Antibody Fv binding to a Gemella response regulatory domain-containing protein

The target is a response regulatory domain-containing protein from Gemella.

Target sequence: MKTVLIVDDSSYYRSRGAEVVSRAGYEYYFAENGEQAVRMYRRIKPDFVTMDICMPIMDGLEATKEICTKFPGAKVLICSSVGHVPVYKRQAFANGACGVLPKEYDLDDLEFAISEIEIMNEEGVTQKS

Starting Fv, with VH and VL each numbered sequentially: VH: QVQLVQSGAEVKKPGASVKVSCKASGYTFTIGHLHWVRQAPGQGLEWMGYIIPGSGDTSYHQNFKDRVTMTRDTSISTAYMELSRLRSDDTAVYYCARLDIDPEYESITMIWGQGTTVTVSS VL: DIVMSQSPSSLSASVGDRVTITCKSSQSLSDGDGGPDRLAWYQQKPGKSPKLLIYWADDRASGVPDRFSGSGSGTDFTLTISSLQPEDFATYYCQQSYKGYTFGQGTKLEIK

All structures and effects on binding described here are computed, not measured.

Step 1 combines VH I31Y with VL W56I, and predicted binding is much weaker. In CDR-H1, VH Ile31 lies against target Ser15, Ala18, Glu19 and Tyr28, whereas the tyrosine reaches target Arg14 and Phe30 in a shifted pose. In CDR-L2, VL Trp56 covers target Tyr29, Arg43 and Ile44, but the smaller isoleucine only grazes the surface. Either edit could be responsible, and the starting design remains the running best.

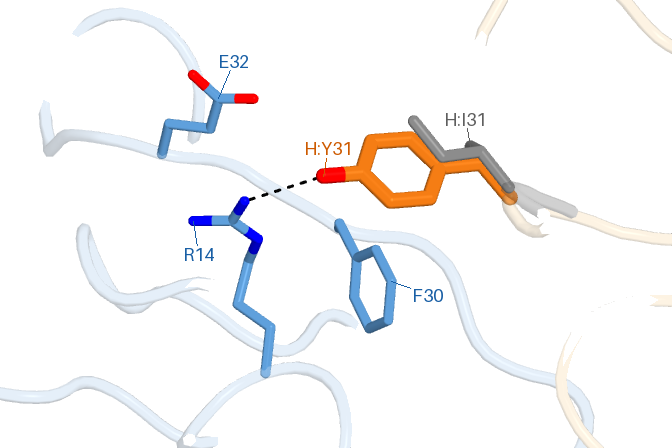
VH I31Y near target Arg14, Phe30 and Glu32, with the old side chain gray, the new one orange and target residues blue. In every panel, a dashed line is a polar contact in that particular model; the text goes by what most predictions agree on, which may be fewer bonds.

Step 2, VH G32S with VL W56F, is predicted to impair binding severely. VH Gly32 hydrogen-bonds through its backbone to Ser22 on a target helix, a close approach that may leave little room for a side chain. Phenylalanine also offers less surface than VL Trp56. The variant cannot be placed reliably, so both explanations are inferences.

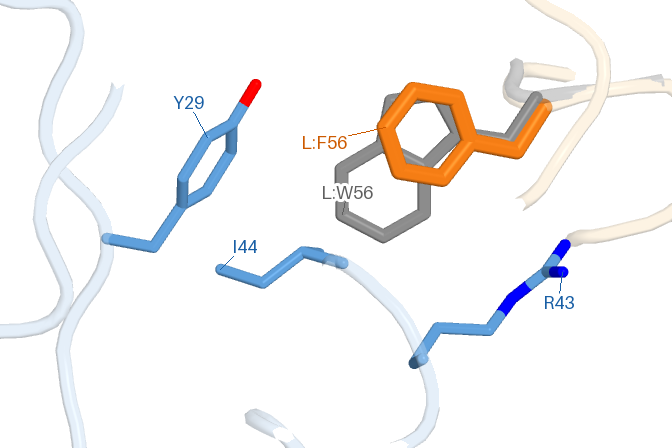
VL W56F beside target Tyr29, Arg43 and Ile44.

Step 3 pairs VH G32E with VL W56Y and comes out far behind in the prediction. Again no dependable pose emerges. Glutamate may crowd target Ser22, or tyrosine may be a poor substitute for the broad tryptophan ring, but the effects cannot be separated.

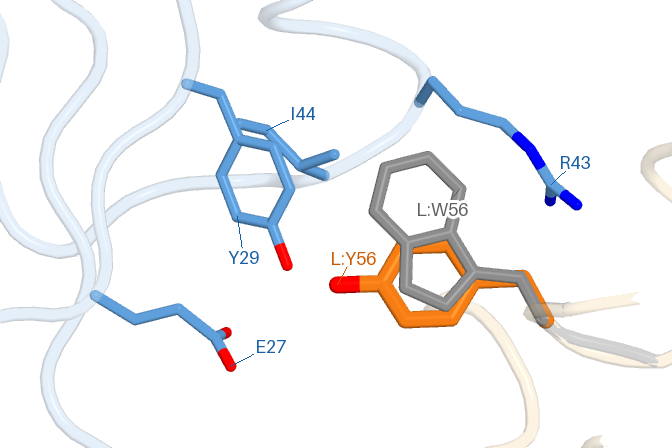
VL W56Y with target Glu27, Tyr29, Arg43 and Ile44.

Step 4, VH H33M with VH E106D, is predicted to be about neutral. VH His33 only brushes target Tyr26, and methionine similarly brushes target Gly25. In CDR-H3, VH Glu106 hydrogen-bonds to target Gln36 and forms a salt bridge with Arg39, while the shorter aspartate holds no stable contact. Those bonds may therefore add little, unless the methionine compensates. Neither edit is kept.

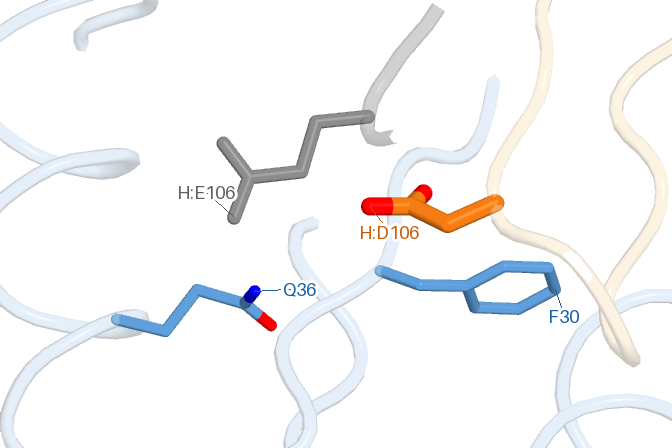
VH E106D near target Phe30 and Gln36.

In step 5, VH G32Q and VH E106Q make predicted binding far weaker. One edit adds bulk near target Ser22, the other removes the charge that pairs with target Arg39, and the resulting pose is uncertain. Since step 4 tolerates losing that salt bridge, replacing the glycine is the likelier cause, though it is not tested alone.

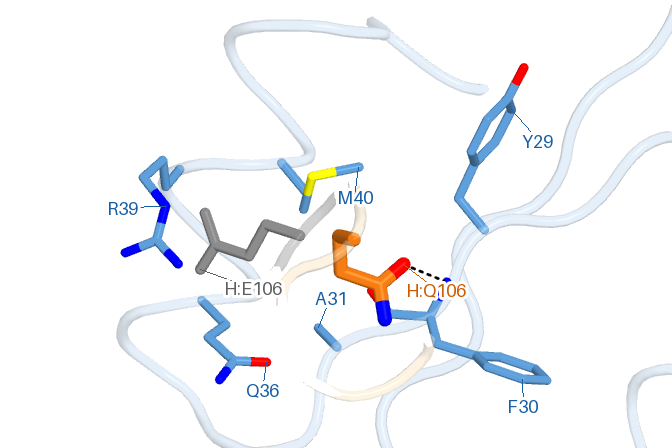
VH E106Q among target residues including Gln36, Arg39 and Met40.

Step 6, VL D33Y alone, is predicted to be strongly deleterious. Both the old and new CDR-L1 residues make only glancing contact with target Lys45, so the contacts do not explain the loss.

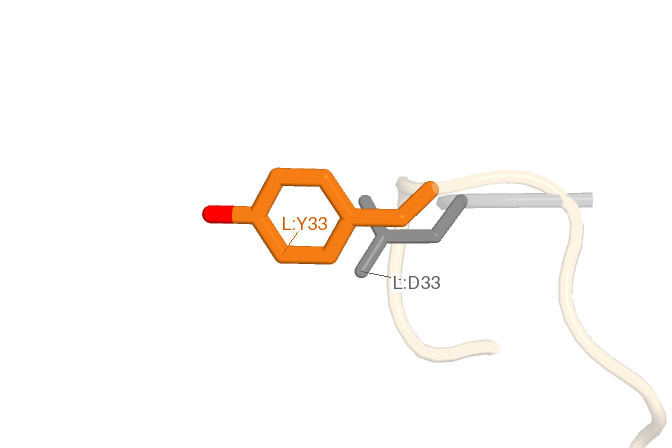
VL D33Y, with no target residue close enough to be drawn.

Step 7 makes the edit VH S55T, and predicted binding is weaker. Serine and threonine both rest against target Arg23 from CDR-H2, and VH Glu106 even gains contact with target Met40. The contacts give no clear reason for the cost of the extra methyl group.

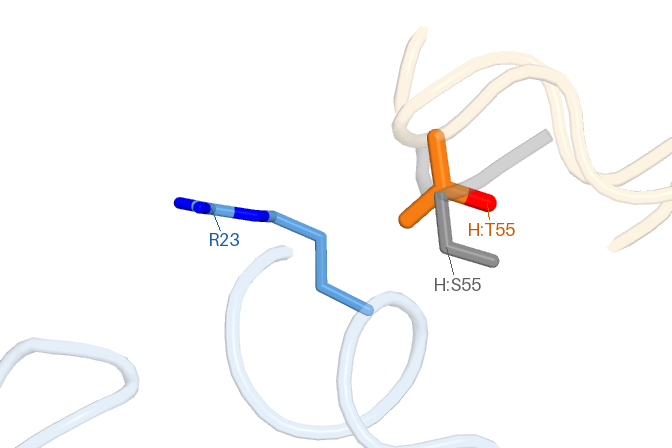
VH S55T beside target Arg23.

Step 8, VH R98E with VL R38L, comes out far behind in the prediction. VH Arg98 hardly meets target Tyr28, but VL Arg38 forms a salt bridge with Glu27 on a target strand. Leucine cannot make that bridge, and the charge reversal in VH may add to the damage. There is no trustworthy pose to confirm either idea.

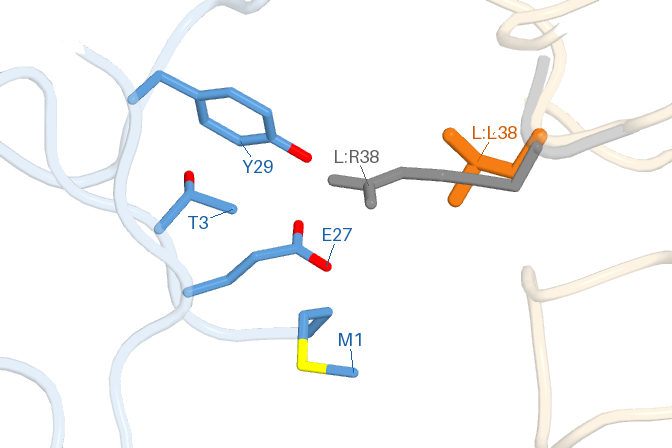
VL R38L with target Met1, Thr3, Glu27 and Tyr29.

Step 9 combines VH H33F with VL G35R and is predicted to improve binding. Both positions previously have only marginal contact. VH Phe33 now packs against target Met1, Gly25 and Tyr26, a loop surface that plausibly suits a larger, less polar ring. VL Arg35 hydrogen-bonds to the backbone of target Lys45 and pairs with target Asp47. The credit cannot be divided, and both edits enter the running best.

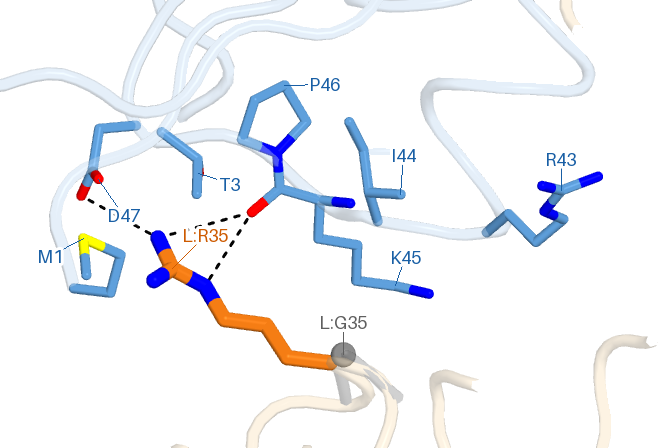
VL G35R among target residues including Lys45 and Asp47.

Step 10, VL R38N, is predicted to impair binding greatly. In the running best, VL Arg38 lies against target Met1 and bridges to Glu27. With the short, neutral asparagine, no reliable pose is found. This single edit suggests that the arginine's reach and charge matter, consistent with step 8.

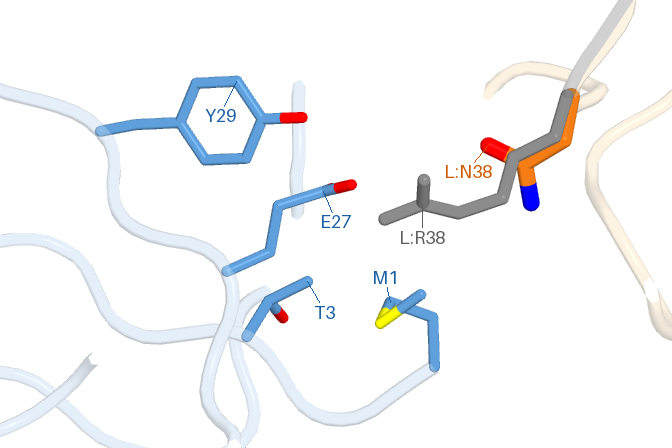
VL R38N with target Met1, Thr3, Glu27 and Tyr29.

With VH F33G and VH I108V in step 11, predicted binding is much weaker. Glycine gives up the ring's packing and makes a backbone hydrogen bond to target Glu27. VH Ile108 rests on target Tyr29, whereas valine meets target Arg43. The pose shifts, and VH Thr30 and Ile31 lose packing on the target helix. The larger hydrophobic side chains may help hold the Fv in position, and both stay.

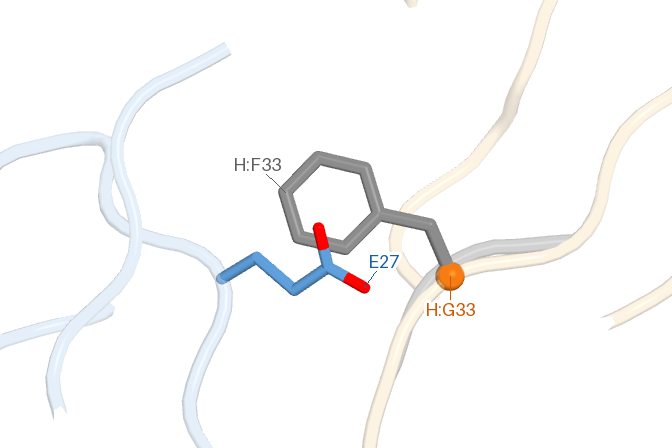
VH F33G near target Glu27.

Step 12 pairs VH I101F with VL R35G and comes out ahead in the prediction. VH Ile101 contacts target Tyr28, Tyr29 and Phe30, while phenylalanine covers Tyr29, Phe30 and Met40, an aromatic and sulfur-containing patch well suited to a ring. Hydrogen bonds also appear from VH Arg98 to target Tyr28 and from the VH Pro103 backbone to target Gln36. Restoring VL Gly35 removes the arginine's bonds, so the phenylalanine is a plausible source of the gain, but it is not isolated. Both edits carry forward.

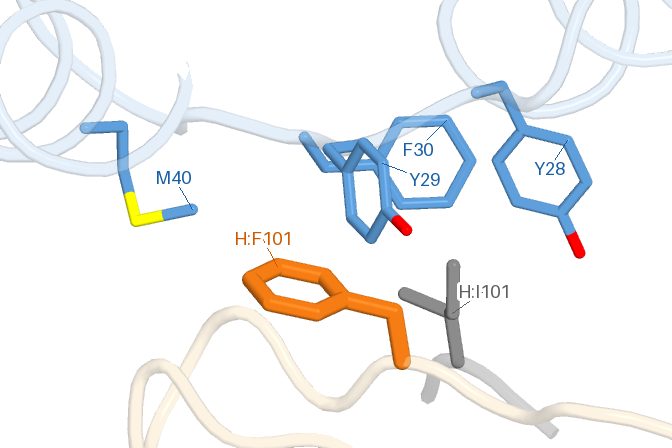
VH I101F with target Tyr28, Tyr29, Phe30 and Met40.

Step 13, VH I31Y with VH P103Y, is predicted to be highly deleterious. VH Tyr31 keeps the isoleucine's partners and adds a hydrogen bond to the backbone of target Ser15. VH Tyr103 still meets target Phe30 and Glu32 but loses the backbone bond to Gln36. The hydrogen bonds from VH Thr30 to target Glu19 and from VH Arg98 to target Tyr28 also disappear, suggesting that the added bulk displaces neighbors. The running best is unchanged.

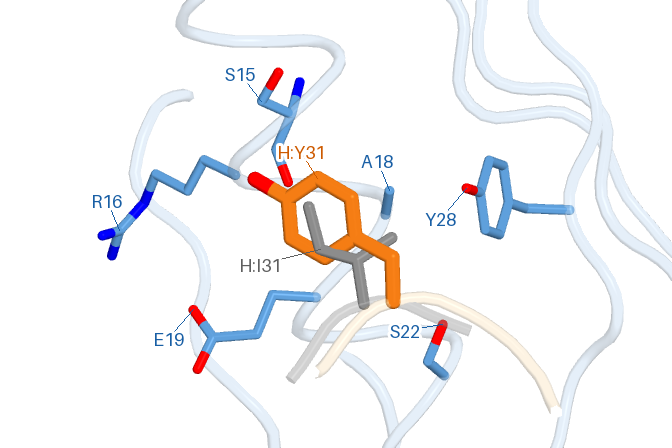
VH I31Y among target residues including Ser15, Ala18, Glu19 and Tyr28.

Step 14 makes the edit VH L99K, and predicted binding is stronger. Leucine scarcely reaches target Tyr28, whereas lysine forms a salt bridge with target Glu27 and a hydrogen bond to Tyr29. Neighboring VH Asp100 gains packing and a hydrogen bond with target Tyr28. A long, positive side chain appears to suit this acidic spot, and the edit joins the running best.

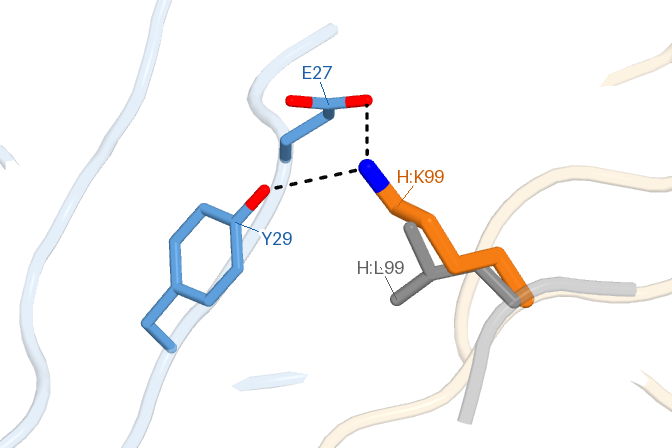
VH L99K beside target Glu27 and Tyr29.

Step 15, VH T30S with VH R98A, comes out behind in the prediction. Serine preserves the threonine's contacts with target Glu19. Alanine loses the arginine's hydrogen bond to target Tyr28, and VH Asp100 lets go of the same residue. This points to the loss of arginine as the likelier cause, and neither edit is kept.

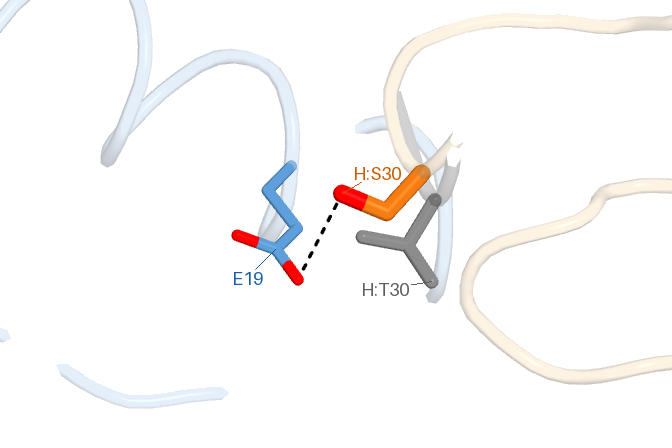
VH T30S beside target Glu19.

The overall best is the design from step 14, with predicted binding far stronger than at the start and a confidently modelled interface. It carries VH H33F, L99K and I101F, while VL is back to its starting sequence.

Final Fv: VH: QVQLVQSGAEVKKPGASVKVSCKASGYTFTIGFLHWVRQAPGQGLEWMGYIIPGSGDTSYHQNFKDRVTMTRDTSISTAYMELSRLRSDDTAVYYCARKDFDPEYESITMIWGQGTTVTVSS VL: DIVMSQSPSSLSASVGDRVTITCKSSQSLSDGDGGPDRLAWYQQKPGKSPKLLIYWADDRASGVPDRFSGSGSGTDFTLTISSLQPEDFATYYCQQSYKGYTFGQGTKLEIK

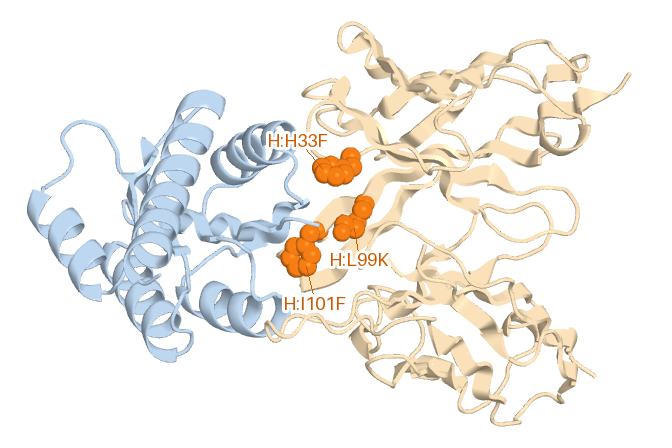
The final complex, with the target pale blue, the Fv pale orange and side chains that differ from the start as orange spheres.

The predictions favor a binder centered on the target strand from Glu27 to Phe30. Long, positive side chains at VL Arg38 and VH Lys99 pair with target Glu27, while VH Arg98 and Asp100 hydrogen-bond to target Tyr28. Aromatic rings cover the surrounding surface: VH Phe33 on target Gly25 and Tyr26, VH Phe101 on target Tyr29, Phe30 and Met40, and VL Trp56 on target Tyr29, Arg43 and Ile44. Compact residues at VH Ile31, Gly32 and Ser55 suit the target helix spanning Ser15 to Arg23. Acidic VL Asp58 and Asp59 pair with target Arg43, though no step tests them.

The predictions argue against removing the charge and reach of VL Arg38, and against VL D33Y and VH S55T. On the less direct evidence of paired edits, they also disfavor adding a side chain at VH Gly32, placing tyrosine at VH Ile31 and Pro103, and shrinking VH Phe33, VH Arg98 or VL Trp56. The salt bridges from VH Glu106 and VL Arg35 appear more dispensable than those to target Glu27.